# Nanobody mutations at the surface of a TlpA family reductase

The target is a TlpA family protein disulfide reductase from a Chitinophagaceae bacterium.

Target sequence: MGNPVSLADFKGKYVLLDFWASWCVPCRAENPNIVKAFRTYKDKGFTVLGVALERPDDKQLWMDAIHKDQLTWTQVSDFKFWNNDVAKLYGIAAVPQNFLIDPNGKIIEKNIKGEELEKMLTELFVN

Starting nanobody, numbered sequentially along the chain: QVQLVESGGGLVQAGGSLRLSCAASGFTISGYRFYWYRQAPGKEREWVAAIGIDDGSTRYADSVKGRFTISRDNAKNTVYLQMNSLKPEDTAVYYCNVLRSDSDSPAYDYWGQGTQVTVSA

Predicted complex (target, then binder):
């Protein structure tokens, strides 16, 4: 598996690779669930990497959305909209989409959200 | 079928005002990001204003900041651009644009056909 943008920086952690956009209504609706998950598990070996599919003109609105939704994890965008290099590498044709990646870089789940996300992380991290 | 129809353009003297409307059909506008763009003859289309998903946050290009106001009326399913203190350099075709993403569908990038604004000296 090729190393997607910056995933090597997260080796040793579970990573939720989150493809979203500030203009994406269902993405914005899911963000509170991801914030809760991040806050609960960030000290237990879990993190999030946000990859945003934004237009060049969206930069300020993207930053506004990050602040409004409290997305305090690593956020990246190349501002190429659907031509986003990371999105193309992962075959992303719609948002939201996500991948749960284990500490060795293996994708172990995809498109988990809401209650499924909470249940999965509880099973992974709660003793 | 999603449609955006702009209206309210026309000829106005410098210093005057116009209000453009973007009437949407085929979907409910609440919660979606809308943009106004404009294109003068021989120039590339340029961004003018945006109104965001949450609480109606607004952003403006520097060339129009303080003079133009984007707004929406969800009951009328319409987005507006109030243009005050118009200048000849504001002369352009103005386009409304929406970017939709629904859970079960690919994102849609919809444009209206435009409305002409001409500002005379």
């Amino acid at each position: 598996m090729g190393n997607p943008v910056s995933l090597a920086d997260f080796k040793g952690k579970y990573v939720l690779l989150d493809f979203w956009a500030s203009w994406c209504v269902p993405c914005r609706a899911e963000n509170p669930n991801i914030v809760k998950a991040f806050r609960t598990y960030k000290d237990k070996g879990f993190t999030v990497l946000g990859v945003a599919l934004e237009r060049p003109d969206d930069k300020q609105l993207w930053m506004d959305a990050i602040h409004k939704d409290q997305l305090t994890w690593t956020q990246v965008s190349d501002f190429k909209f659907w031509n986003n290099d990371v999105a193309k590498l992962y075959g992303i044709a719609a948002v939201p989409q996500n991948f749960l990646i284990d500490p060795n870089g293996k994708i172990i789940e995809k498109n988990i959200k809401g209650e499924e996300l909470e249940k999965m992380l509880t099973e992974l991290f709660v003793n | 079928q999603v449609q955006l129809v702009e209206s309210g353009g026309g000829l106005v003297q410098a210093g005057g005002s116009l209000r453009l409307s973007c009437a949407a059909s085929g979907f409910t506008i609440s919660g979606y990001r809308f943009y106004w763009y404009r294109q003068a003859p021989g120039k590339e289309r340029e961004w003018v204003a945006a109104i965001g998903i949450d609480d109606g946050s607004t952003r403006y290009a520097d060339s129009v900041k303080g003079r133009f106001t984007i707004s929406r009326d969800n009951a009328k399913n319409t987005v507006y651009l109030q243009m005050n203190s118009l200048k000849p350099e504001d002369t352009a075709v103005y386009y409304c644009n929406v970017l939709r993403s629904d859970s079960d569908s690919p994102a849609y990038d919809y444009w209206g056909q435009g409305t002409q604004v001409t500002v005379s000296a």

All structures and outcomes below are computed predictions, and none has been checked by experiment.

## CDR3 and the target surface around W23

Round 1 introduces D102Y/D104A/A107D in CDR3 and comes out ahead of the starting design in the prediction. The two original aspartates contribute little contact. In their place, Y102 packs against target W23, C24 and P26, and A104 against target W82 and A93; their backbones hydrogen-bond to those of target V95 and A93, respectively. D107 gives up the alanine's contact with target W23 and W82. Removing charge probably helps the loop settle onto this largely nonpolar surface, though no single mutation can be credited. All three are kept.

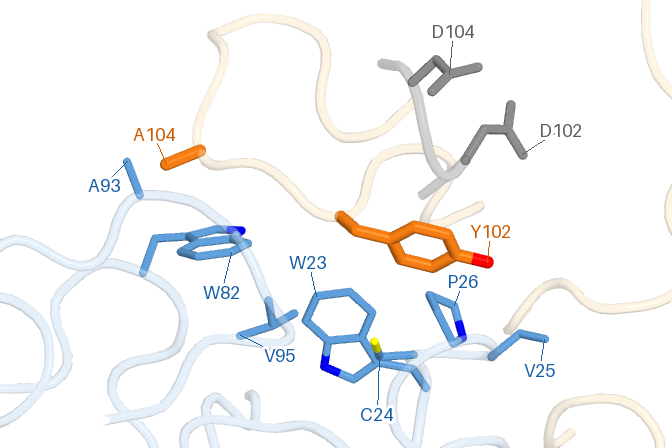
D102Y and D104A near target W23, C24, P26, W82, A93 and V95, with the old binder laid onto the new pose, old side chains in gray, new ones in orange and target residues in blue. Throughout, dashed lines are the polar contacts of just the one model drawn; a bond that most other predictions lack is treated as absent in the text.

Round 2, F34S/R100D/S103R, scores above the best design so far and is carried forward. Position 34 in CDR1 makes no lasting contact in either form, D100 only grazes target W23, and R103 loses the serine's contact with target A94. The effect may be indirect, because the pose shifts. Binder S101 now hydrogen-bonds to the backbone of target W23 and V25, Y102 rests on target V25, and A104 lies against target W23, C24 and V95.

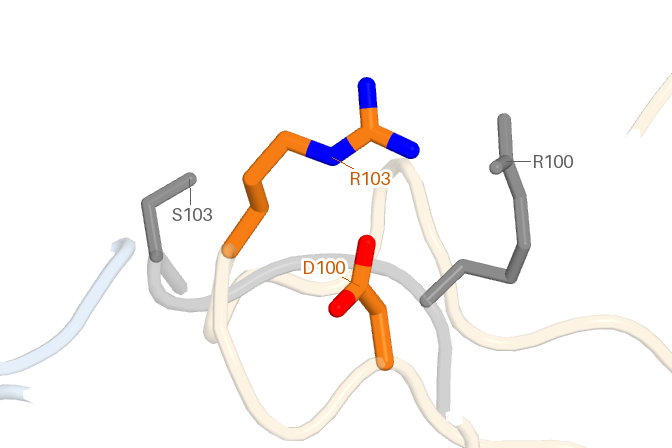
S103R and R100D, with the old binder laid onto the new pose and no target residue near enough to draw.

## Contacts across the three binding loops

With Y35W/L99I/S105T, round 3 falls far behind in the prediction. In CDR1, W35 still packs against target R55 but lacks the tyrosine's hydrogen bond to target D58. In CDR3, I99 and T105 retain the earlier packing, while binder D109 loses its hydrogen bond to target W82. The missing tyrosine hydroxyl is a plausible cause, but it is not tested alone.

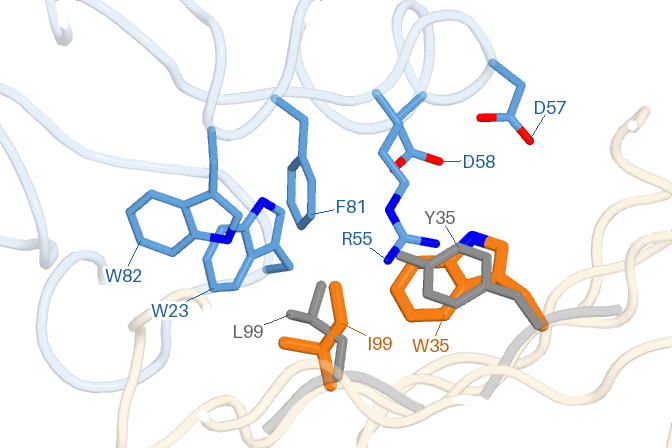
L99I and Y35W with target W23, R55, D57, D58, F81 and W82.

Round 4 tries R59N/S105H/P106F and scores below the best design so far. N59 in CDR2 touches target Q60, H105 stays on target A94, and F106 keeps the proline's contact with target W82 while adding packing and a backbone hydrogen bond to target A93. These gains do not explain the result. Losing the proline's rigidity, or the hydrogen bond from binder D109 to target W82, may outweigh them.

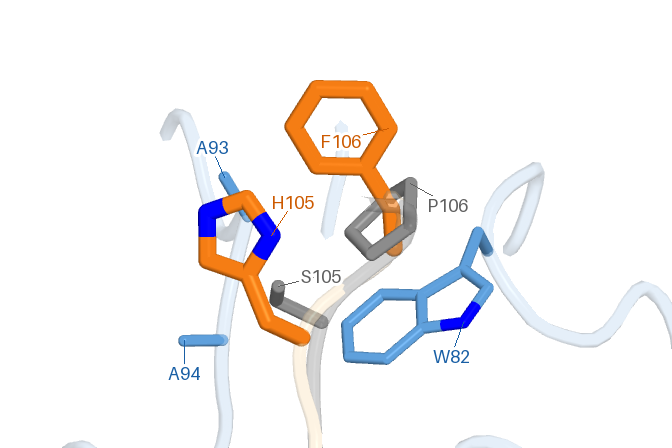
S105H and P106F beside target W82, A93 and A94.

R33K/A104D/D107N, in round 5, scores far below the best design so far, and no reliable complex is predicted. Before the change, R33 in CDR1 packs against target W23 and forms a salt bridge with target D58, while position 107 stays clear of the target. Lysine may reproduce the arginine's geometry poorly, and D104 would bring a charge against nonpolar target W23, C24 and V95.

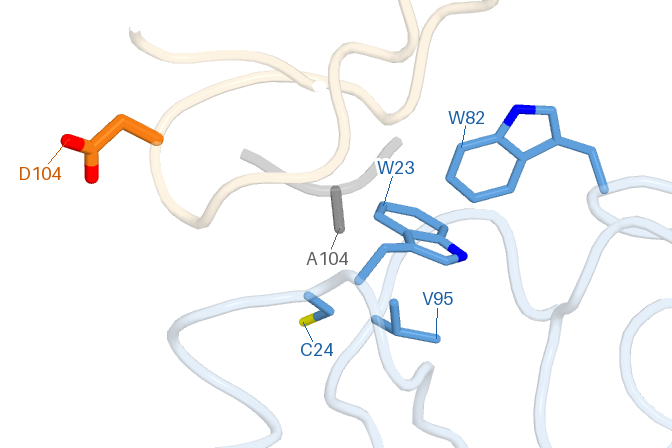
A104D near target W23, C24, W82 and V95, with the variant laid onto the earlier design's pose.

Round 6 combines R33K/Y102H/D109S and comes out far behind, again without a dependable pose. Besides altering R33, it replaces the tyrosine on target V25 and removes the aspartate that pairs with target R55 and hydrogen-bonds to target W82. Sharing R33K with round 5 makes that mutation suspect, but neither round isolates it.

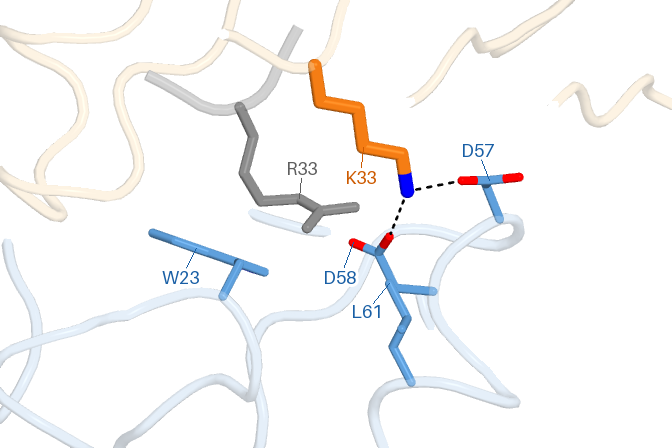
R33K with target W23, D57, D58 and L61.

## The base of CDR3, CDR2 and the CDR3 tip

In round 7, D109Y alone scores far below the best design so far. The aspartate's salt bridge to target R55 and hydrogen bond to target W82 disappear, and the tyrosine merely brushes R55. The large ring seems to find no useful fit at the base of CDR3.

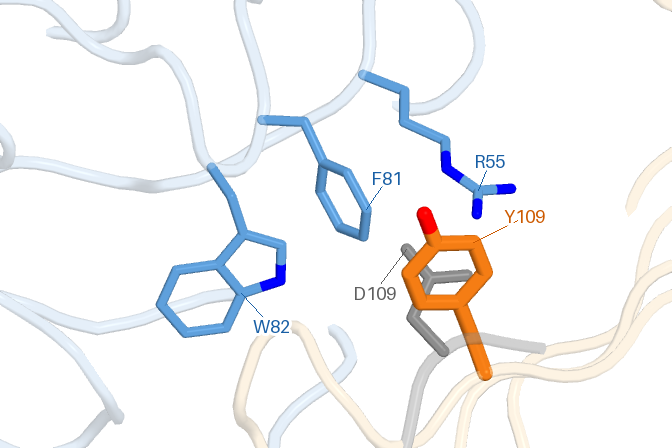
D109Y beside target R55, F81 and W82.

Round 8 makes the CDR2 mutation G52S, which comes out behind in the prediction. Neither residue holds a contact with the target, so the interface offers no explanation. Glycine may allow a local shape that serine disturbs.

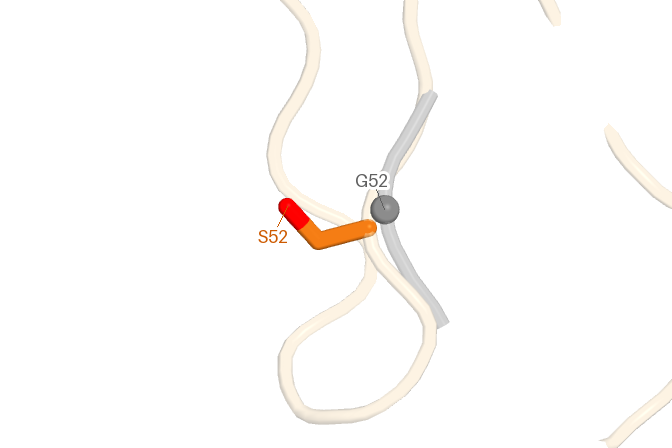
G52S, with no target residue close enough to be shown.

A104S, in round 9, also scores below the best design so far. Serine preserves the alanine's packing on target W23, C24 and V95 and its backbone hydrogen bond to V95, although binder D109 loses its bond to target W82. A hydroxyl is probably less suited than a plain methyl group to these nonpolar surroundings.

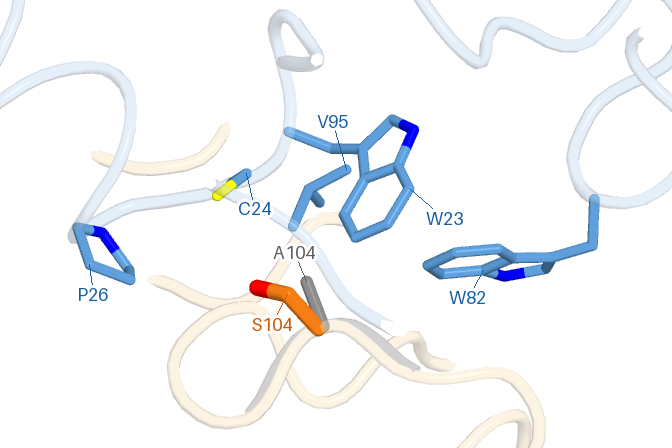
A104S among target W23, C24, P26, W82 and V95.

Round 10 tests D109H, and the prediction puts it far behind. Histidine hydrogen-bonds to target R55, but the salt bridge and the bond to target W82 are gone. As with tyrosine, a ring appears to be a poor replacement here, even with a polar contact retained.

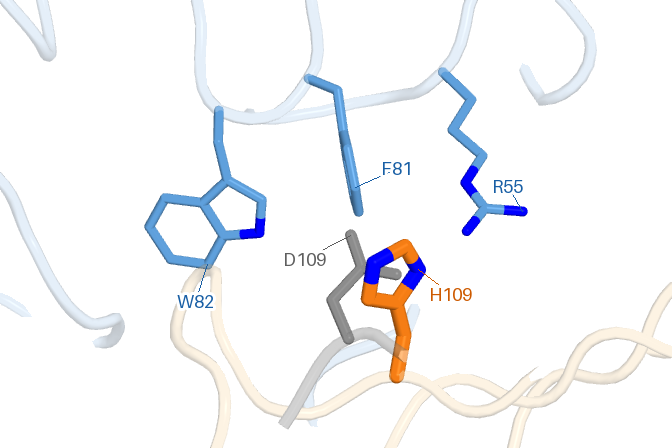
D109H next to target R55, F81 and W82.

For round 11, D100N/A104L/S105P scores below the best design so far. N100 and P105 make no lasting contacts, and L104 leaves the alanine's site on target W23, C24 and V95 for target W82 and A93. The pose shifts, costing binder S101 its hydrogen bonds and Y102 its packing on target V25. Leucine may be too large for the alanine's site, although the new proline could also redirect the loop.

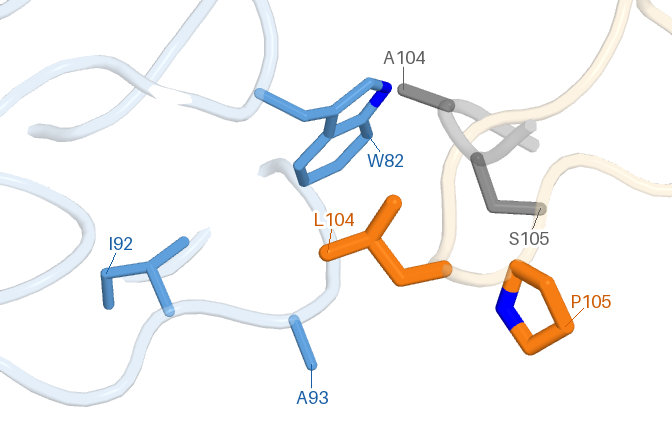
A104L and S105P near target W82, I92 and A93, with the old binder laid onto the new pose.

Round 12 introduces D109V, which comes out ahead in the prediction and becomes the best design so far. Valine gives up the aspartate's bonds to target R55 and W82 and packs against target F81 instead. Binder Y37, in the framework, gains packing on target D57, while S105 loses it on target A94. The salt bridge is therefore dispensable in the model. Tyrosine and histidine probably fare badly because they lose it without gaining the nonpolar fit that the compact valine finds.

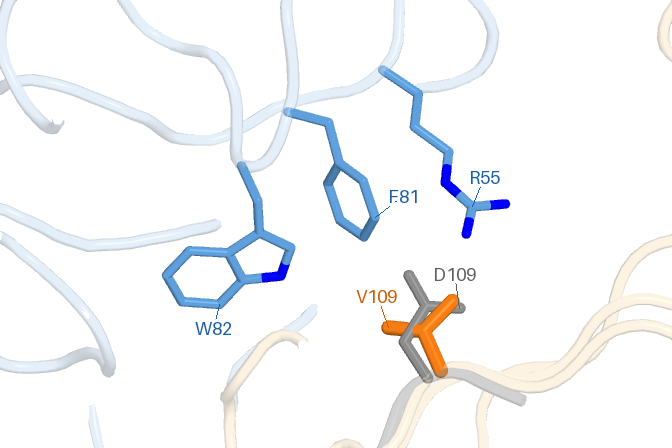
D109V with target R55, F81 and W82.

## Around target W23, V25, R55 and D58

Round 13, N97D/S101I/Y102I in CDR3, scores far below the best design so far. D97 turns a hydrogen bond with target R55 into a salt bridge, and I102 still contacts target V25. I101 packs against target W23 and V25 but loses the serine's hydrogen bond to the W23 backbone. Binder R59 also moves from target Q60 and D64 to D57 and D58. The new salt bridge and packing apparently fail to compensate, though the mutations cannot be separated.

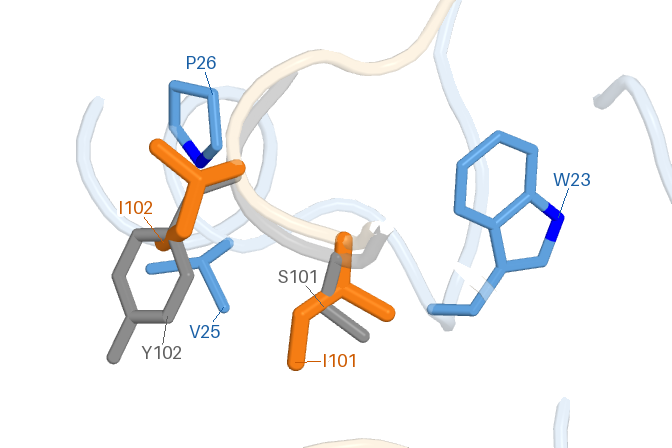
S101I and Y102I beside target W23, V25 and P26.

The single mutation D100Y leaves round 14 far behind in the prediction. Both residues only skim target W23, so direct contacts do not account for the drop. The aspartate may help shape CDR3 or provide a favorable charge.

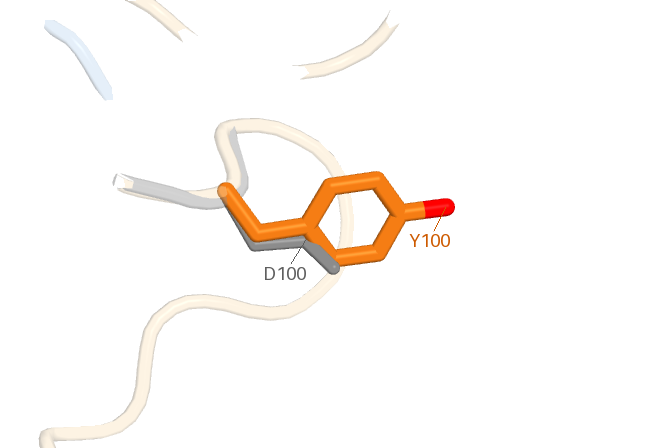
D100Y, with no target residue near enough to appear.

In round 15, I53V/S101A/A104Y scores far below the best design so far and yields no trustworthy pose. The original I53 in CDR2 has only slight contact with target V25. A101 lacks the hydroxyl suited to bonding with the target W23 backbone, and Y104 is probably too bulky for the site between target W23, C24 and V95. Either could unseat the loop.

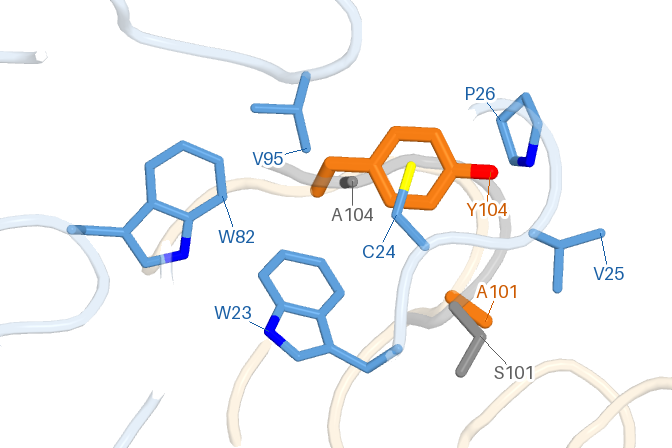
A104Y and S101A with target W23, C24, V25, P26, W82 and V95.

Round 16 applies I53F/D100Q/P106M and comes out far behind, with no reliable placement on the target. The original I53 and D100 make only marginal contacts, whereas P106 packs against target W82. Crowding from the phenylalanine, loss of the aspartate or a looser CDR3 could each contribute.

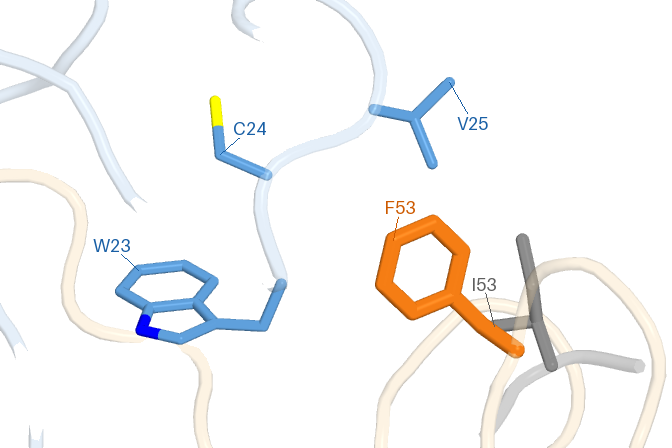
I53F near target W23, C24 and V25, with the variant laid onto the earlier design's pose.

Y35G, in round 17, scores far below the best design so far. Glycine removes the tyrosine's packing on target R55 and D58 and its hydrogen bond to D58. Binder R33 also leaves target L61 and ends up near the like-charged target R55. Together with round 3, this suggests that position 35 benefits from both the ring and the hydroxyl of tyrosine.

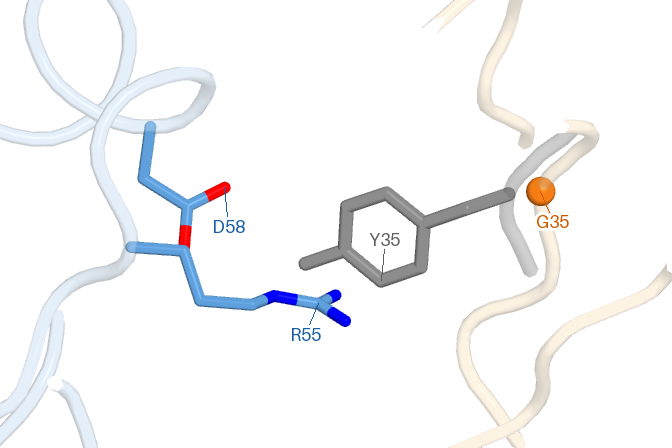
Y35G beside target R55 and D58.

## The resulting complex

The best design overall comes from round 12 and carries F34S/R100D/D102Y/S103R/D104A/A107D/D109V. It scores far above the starting design, and its interface is predicted with confidence.

Final nanobody: QVQLVESGGGLVQAGGSLRLSCAASGFTISGYRSYWYRQAPGKEREWVAAIGIDDGSTRYADSVKGRFTISRDNAKNTVYLQMNSLKPEDTAVYYCNVLDSYRASPDYVYWGQGTQVTVSA

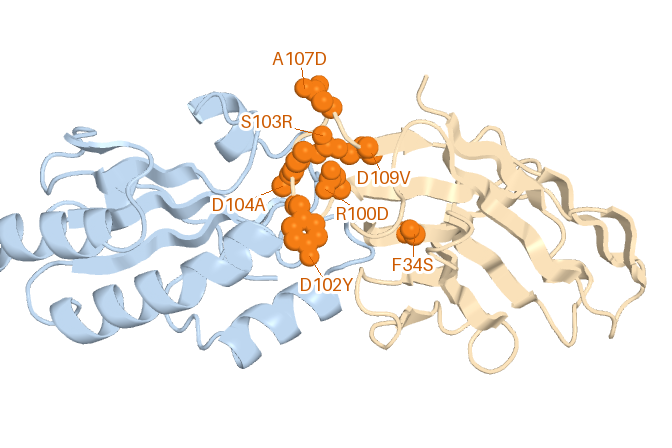
The whole final complex, with the target in pale blue, the binder in pale orange and side chains that differ from the start as orange spheres.

## What the target wants from a binder

The predictions favor a CDR3 that combines close nonpolar packing with hydrogen bonds to the target backbone. Binder S101 bonds to target W23 and V25, Y102 covers V25, and S105 bonds to target A93. Position 104 appears to need a small nonpolar side chain against target W23, C24 and V95, with alanine preferred to serine. Binder L99, P106 and V109 cover the aromatic target residues W23, F81 and W82. At position 109, compact valine is favored over aspartate, and both over tyrosine or histidine.

The charged patch of the target is matched by tyrosines and arginines. Binder Y35 packs on target R55 and hydrogen-bonds to D58, while binder Y37 and N97 bond to target R55 and framework W47 rests on target D57. Binder R33 and R59 form salt bridges with target D58 and D64, respectively. Of these positions, only 35 is tested alone.

The predictions argue against stripping the side chain from position 35, placing rings at 109, and adding polarity or, less certainly, bulk at 104. They also favor keeping binder G52 and D100 despite their minimal contact with the target. Extra contacts or a new salt bridge do not by themselves ensure better predicted binding.